Client: The target is a bacterial SRPBCC family protein: MGSFNVQEPHMRPVFSFVSAAAVFFSASALAQEYVTIDMEIDIDKPAVEVWKKVGDYCGISEWLGLDCEITMGDGGMGSVRSLLGGRILEIMVARTELSYGYTQPAVEGEFYNLYHGFMEARPVTDSTSKMLYTLTLDVSNLPDQAAKDADIERRRGMFTNALRAMKELAETD

My starting design is a 71-residue minibinder: MTVEEFIENIDWNEEVKEILEKEYNKGVDAVELVEAIEEVFKDDEDINERDIVELVIEFFILVRLEKKKKK

What is the site like?

Consultant: The target offers a nonpolar stretch, including Leu64, Leu66, Leu84, Ile88 and Met158, bordered by Arg87, Arg154 and Arg155. The binder meets it with helices 3 and 4. All structures and binding outcomes here are computed rather than measured. The baseline is the best design so far, initially yours.

Client: How does V34I fare against the baseline?

Consultant: About equally, by prediction. On binder helix 3, Val34 rests against target Arg87. The larger isoleucine also reaches target Leu84, without evident benefit.

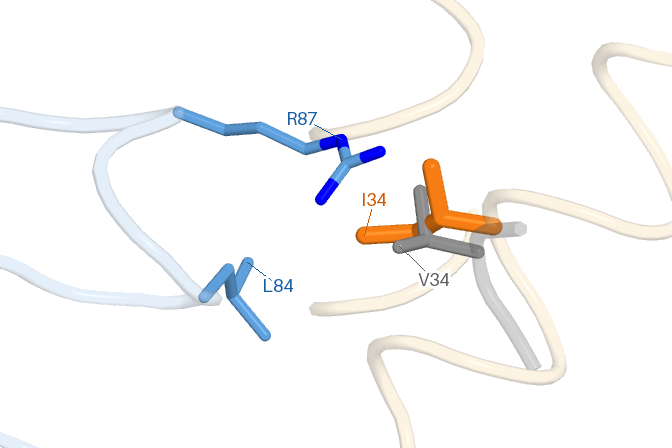
V34I beside target Leu84 and Arg87, with the old side chain gray, the new one orange and target residues blue. Here and below, any dashes link polar atoms that lie close in one sampled model; a bond that most other predictions lack is treated as absent in the text.

Client: Does E54T+L65Q give better affinity?

Consultant: No, predicted affinity is poorer. On binder helix 4, threonine loses Glu54's salt bridges to target Arg154 and Arg155. Glutamine trades Leu65's packing against target Asn161, Arg164 and Ala165 for a hydrogen bond to Asn161's backbone. Either loss could be responsible.

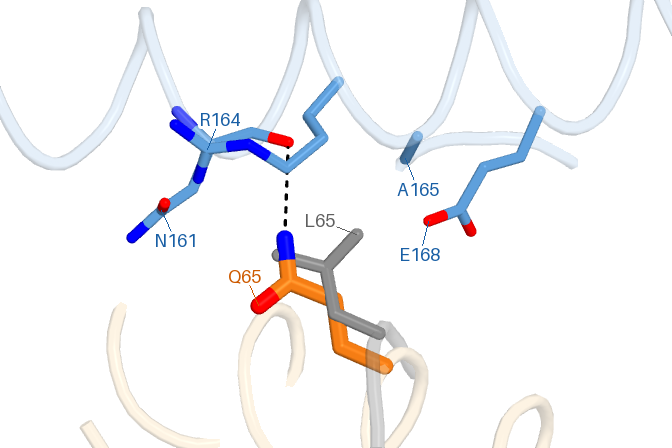
L65Q with target Asn161, Arg164, Ala165 and Glu168.

Client: Does E58V+L62I compromise recognition?

Consultant: Yes, in the predictions. On binder helix 4, position 58 still meets target Met158 and 62 still grazes target Asn161, which explains little. Binder Arg50 loses its hydrogen bond to target Gln104, and both new residues are beta-branched, which helices tend to dislike; either might contribute.

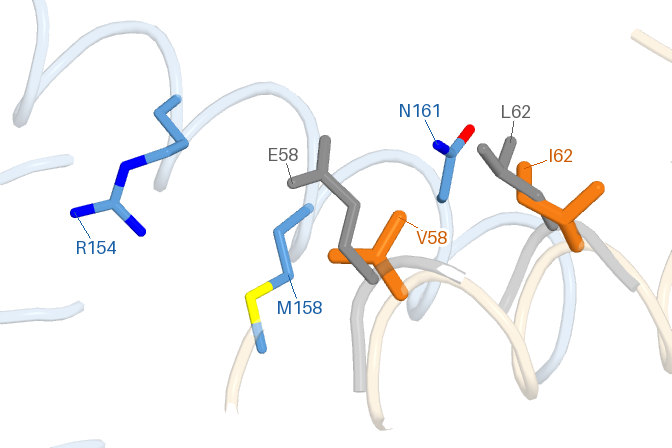
E58V+L62I near target Arg154, Met158 and Asn161.

Client: Would V53I bind better or worse?

Consultant: Neither; predicted binding is about the same. Both side chains sit on binder helix 4 against target Arg87 and Ile88, so the extra carbon seems merely tolerated.

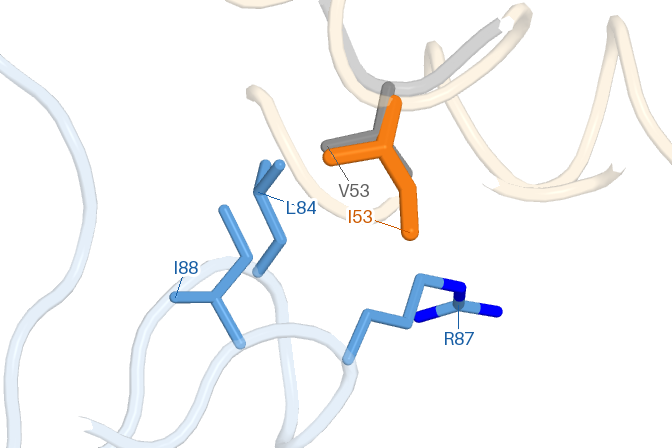
V53I with target Leu84, Arg87 and Ile88.

Client: What does F60Y+I61L do to binding?

Consultant: Predicted binding holds steady. On binder helix 4, Phe60 covers target Leu64, Gly65 and Leu66, while tyrosine keeps only Leu66. Leucine preserves Ile61's packing on target Leu64, Asn161 and Ala162, as suits a similarly sized nonpolar residue.

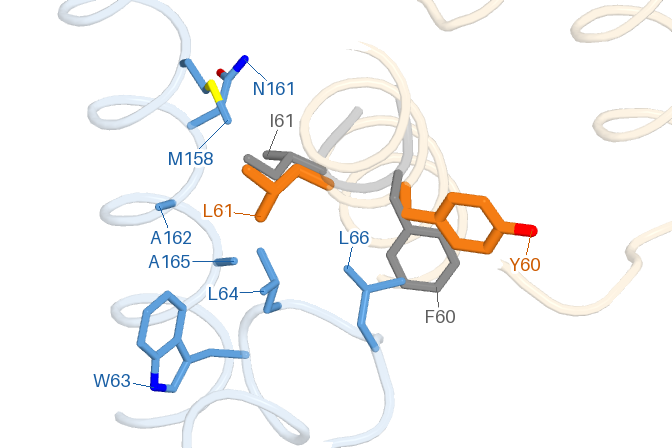
F60Y+I61L among target Leu64, Leu66, Asn161 and Ala162.

Client: I need at least the baseline's binding. Does E35F+F60P clear that bar?

Consultant: No, it is predicted to fall short. On binder helix 3, phenylalanine leans on target Arg87, which Glu35 hardly reached. But proline gives up most of Phe60's contact with target Leu64, Gly65 and Leu66 and may distort helix 4. That is my suspect, though this trial cannot separate the changes.

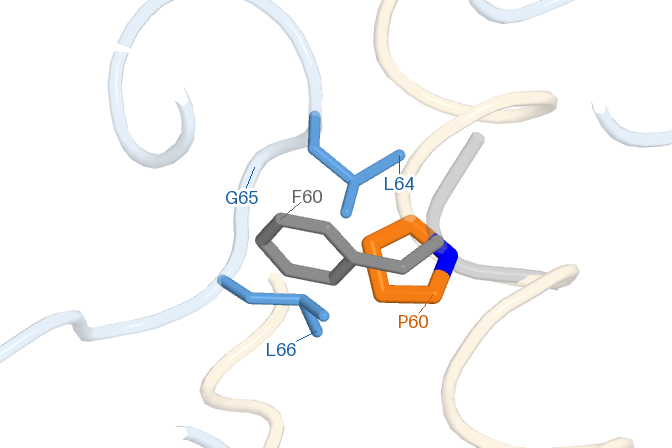
F60P by target Leu64, Gly65 and Leu66, with the old binder laid onto the new pose.

Client: How does V31F compare?

Consultant: It is modelled as about equal. Val31, on binder helix 3, touches target Leu84; the ring keeps that and adds target Gly85. There is apparently room for bulk, but little reward.

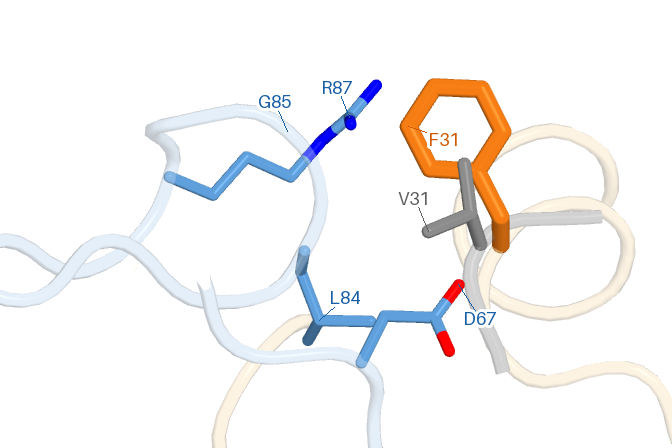
V31F near target Leu84 and Gly85.

Client: Does L65M improve affinity?

Consultant: No, computed affinity is about equal. Methionine, also long and nonpolar, inherits binder Leu65's packing against target Asn161, Arg164 and Ala165.

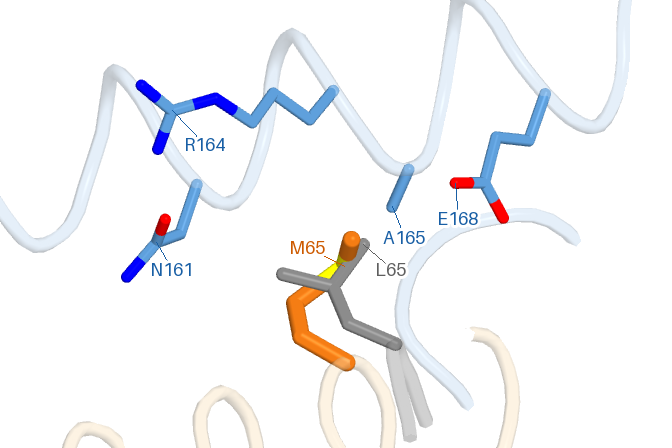
L65M against target Asn161, Arg164 and Ala165.

Client: Does R50L+L65T compromise recognition?

Consultant: Yes, recognition is predicted to suffer. On binder helix 4, leucine cannot make Arg50's hydrogen bond to target Gln104 and finds no steady partner. The shorter Thr65 keeps target Asn161 and Ala165 but loses Arg164. Either change could account for the decline.

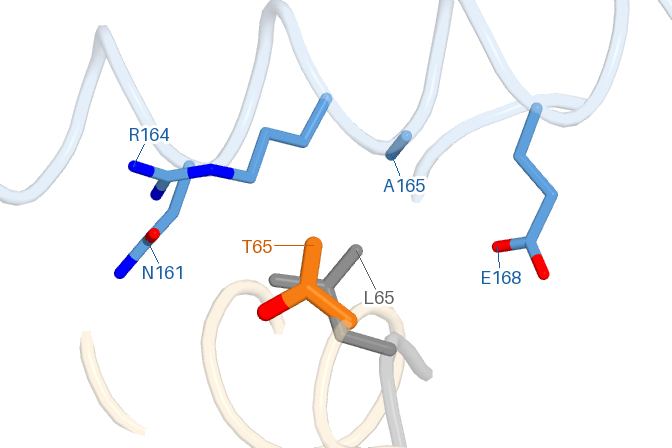
L65T beside target Asn161, Arg164 and Ala165.

Client: Would E35N bind better or worse?

Consultant: About the same, the predictions say. Binder Glu35 only brushes target Arg87, whereas asparagine hydrogen-bonds to it. Competition from water may make that bond worth little.

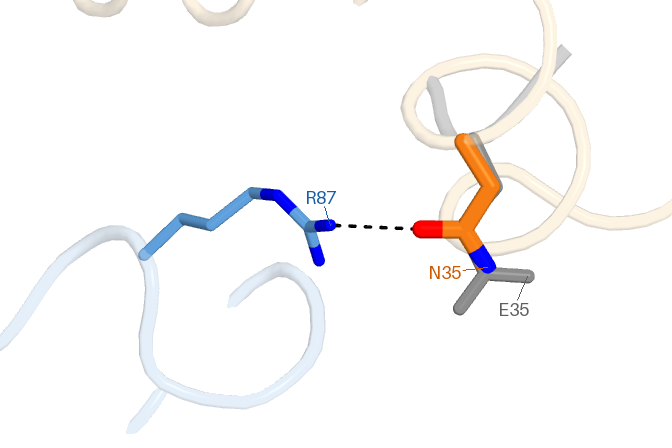
E35N next to target Arg87.

Client: What does V56Y+L62Y do?

Consultant: It greatly weakens predicted binding. On binder helix 4, Val56 skims target Leu84; tyrosine presses against target Gly65, Leu66 and Leu84, hydrogen-bonding to Gly65's backbone. Tyr62 loses a faint contact with target Asn161. Meanwhile, binder Val53 leaves target Arg87 and Ile88, and binder Ile57 leaves Leu84. Perhaps the ring at 56 wedges the helix aside, though neither change is isolated.

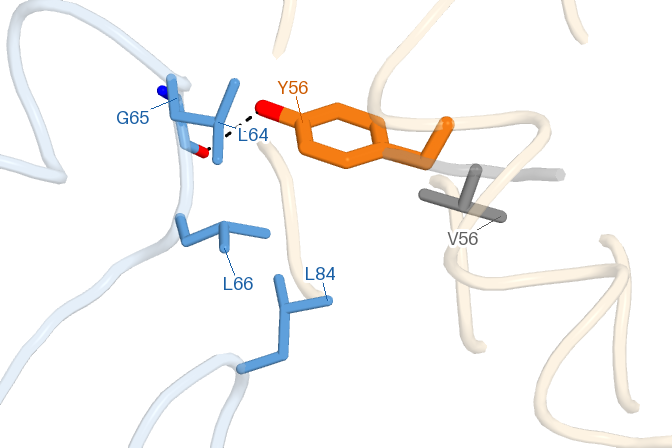
V56Y among target Leu64, Gly65, Leu66 and Leu84.

Client: Does E54D at least equal the baseline?

Consultant: Yes, it is predicted to match it. Binder Glu54 pairs with target Arg154 and Arg155, the shorter aspartate only with Arg154. Keeping an acid here seems sufficient. Your starting design remains the baseline.

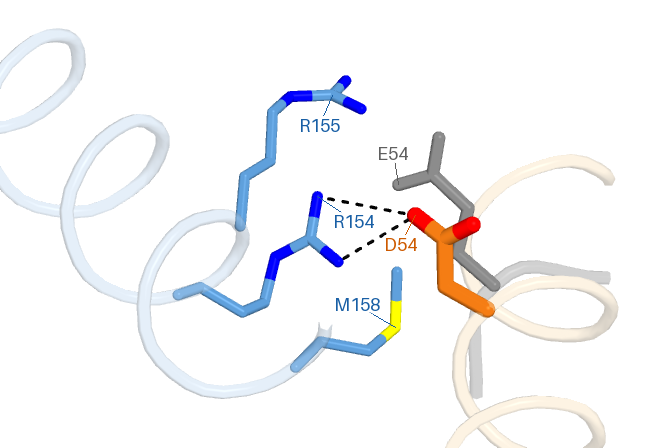
E54D facing target Arg154 and Arg155.

Client: How does R64T fare?

Consultant: Better, by prediction, so it becomes the baseline. Late in binder helix 4, Arg64 hydrogen-bonds to target Glu62's backbone and lies against target Leu64. Threonine instead nestles against target Trp63. I infer that a compact residue fits here more easily than a long, flexible, positive one.

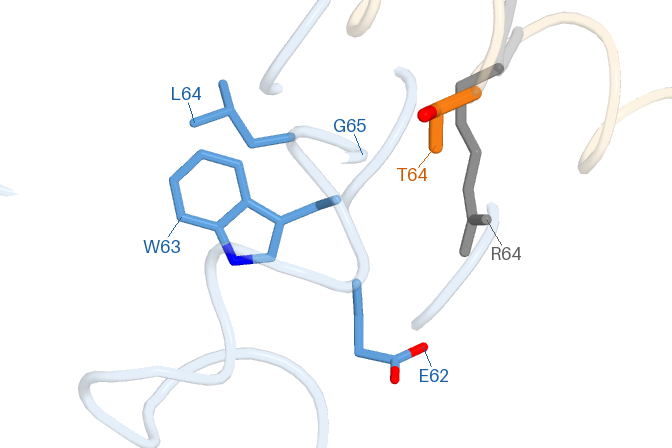
R64T with target Glu62, Trp63, Leu64 and Gly65.

Client: Does adding D29K+E49P give better affinity?

Consultant: No, predicted affinity is about equal. Asp29, in a binder loop, has no steady partner; lysine touches target Asp67 without forming a salt bridge. Glu49, early in binder helix 4, paired with target Arg87 in the starting design but makes no lasting contact in this baseline, and neither does proline.

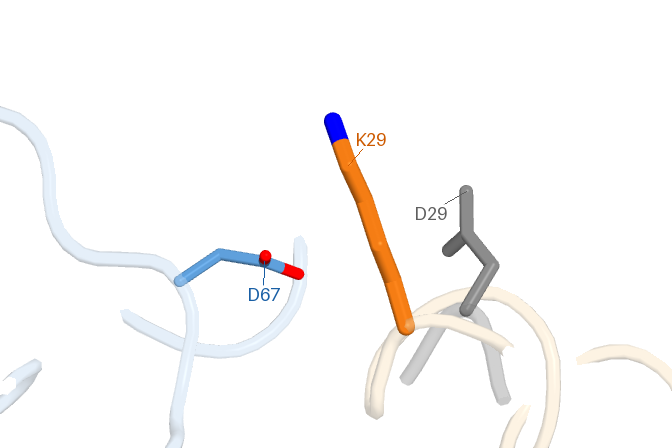
D29K near target Asp67.

Client: Does V56L compromise recognition?

Consultant: No, modelled recognition is unaffected. In this baseline binder Val56 rests on target Leu84. Leucine loses that contact, which suggests it is dispensable.

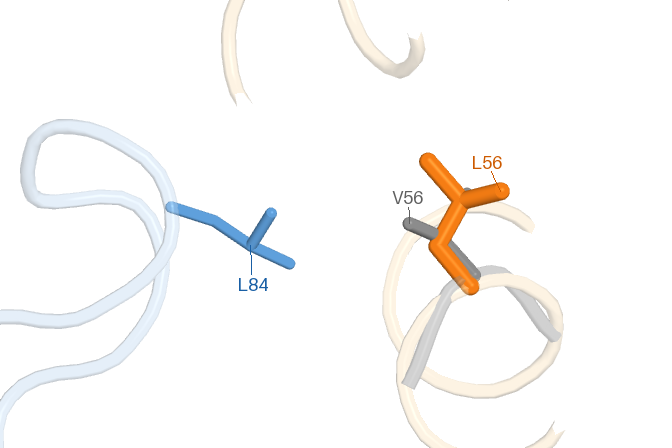
V56L beside target Leu84.

Client: Would T64D bind better or worse?

Consultant: Neither, according to the predictions. Binder Thr64 touches target Trp63, while aspartate settles against target Leu64 and Gly65. Both are short, supporting the idea that size matters more here than a particular contact. Thr64 stays.

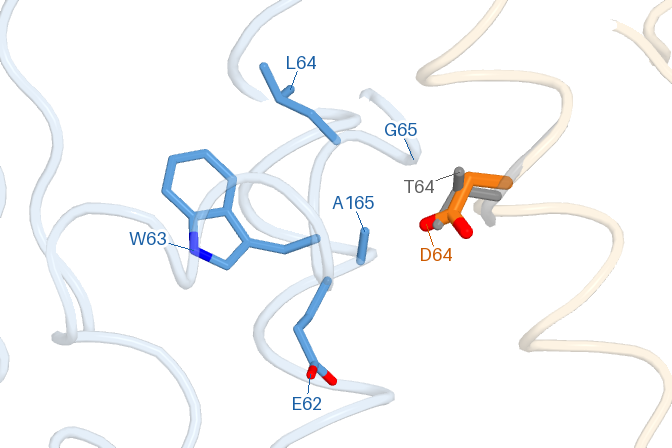
T64D with target Trp63, Leu64 and Gly65.

Client: What does K22E+I57T do to binding?

Consultant: It strengthens predicted binding, and both changes join the baseline. On binder helix 4, Ile57 contacts target Leu64, Leu84 and Ile88; the smaller threonine keeps Leu64 and exchanges the others for target Leu66 and Met158. Binder Lys68 also gains a hydrogen bond to target Glu62's backbone. Position 22, on binder helix 2, has no steady target contact either way. The helix carrying Thr57 may seat better, but the charge reversal could also contribute.

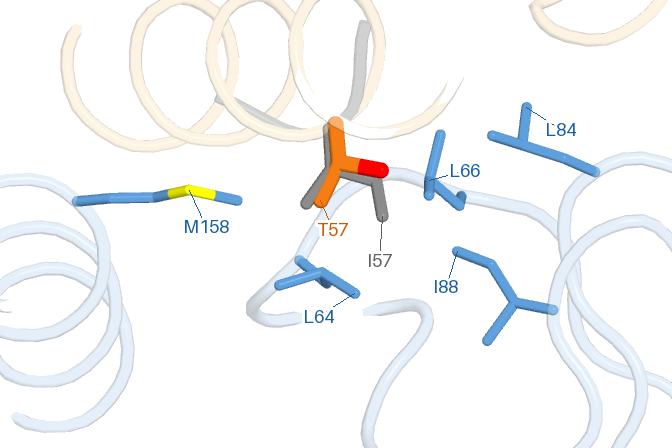
I57T among target Leu64, Leu66, Leu84, Ile88 and Met158.

Client: Does E54D+I61V at least equal that baseline?

Consultant: Yes, it matches it in the predictions, so the baseline stands. Binder Asp54 keeps the salt bridge to target Arg155 but loses Arg154. Valine retains binder Ile61's packing on target Leu64, Asn161 and Ala162, losing Met158. Both keep their chemical character, which may explain the tolerance.

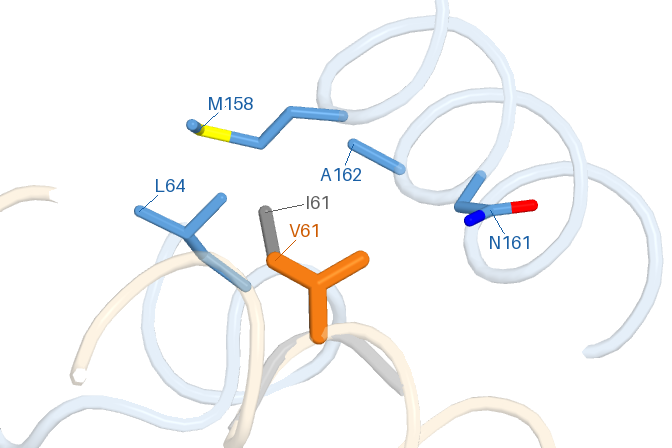
I61V near target Leu64, Met158, Asn161 and Ala162.

Client: Which design comes out best overall?

Consultant: The one carrying K22E+I57T+R64T: MTVEEFIENIDWNEEVKEILEEEYNKGVDAVELVEAIEEVFKDDEDINERDIVELVTEFFILVTLEKKKKK

It is predicted to bind far better than the start, with a confidently modelled interface.

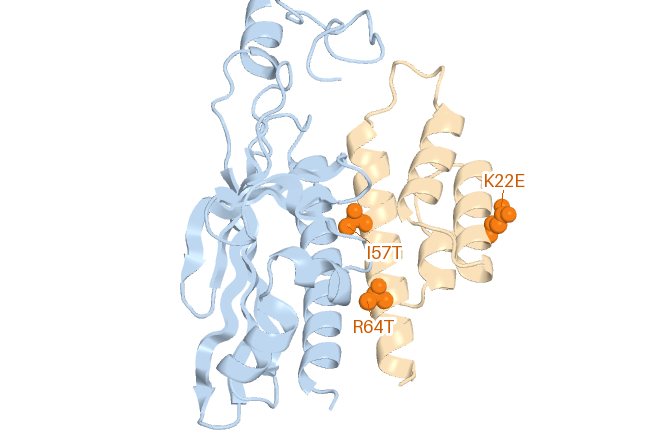
The final complex, with the target pale blue, the binder pale orange and side chains differing from the start as orange spheres.

Client: So what does this target want from a binder?

Consultant: The predictions favor an interface carried by binder helix 4. That means an aromatic residue at 60 over target Leu66, aliphatic residues at 53 against target Arg87 and Ile88 and at 61 against target Leu64 and Ala162, and leucine or methionine at 65 along target Asn161, Arg164 and Ala165. They favor a short side chain at 64 and, with Glu22 alongside, threonine at 57.

Around that core, keep an acid at binder position 54 for target Arg154 or Arg155. The best model also pairs binder Arg50 with target Gln104, Glu38 with target Arg87, and Lys68 with target Glu62's backbone. Extra contacts from binder positions 31, 34 and 35 bring no clear predicted gain.

Avoid proline at 60, tyrosines at 56 and 62, polar residues at 65, losing Arg50 or the acid at 54, and E58V+L62I. Each of these cautions comes from paired changes, so the individual culprits remain uncertain.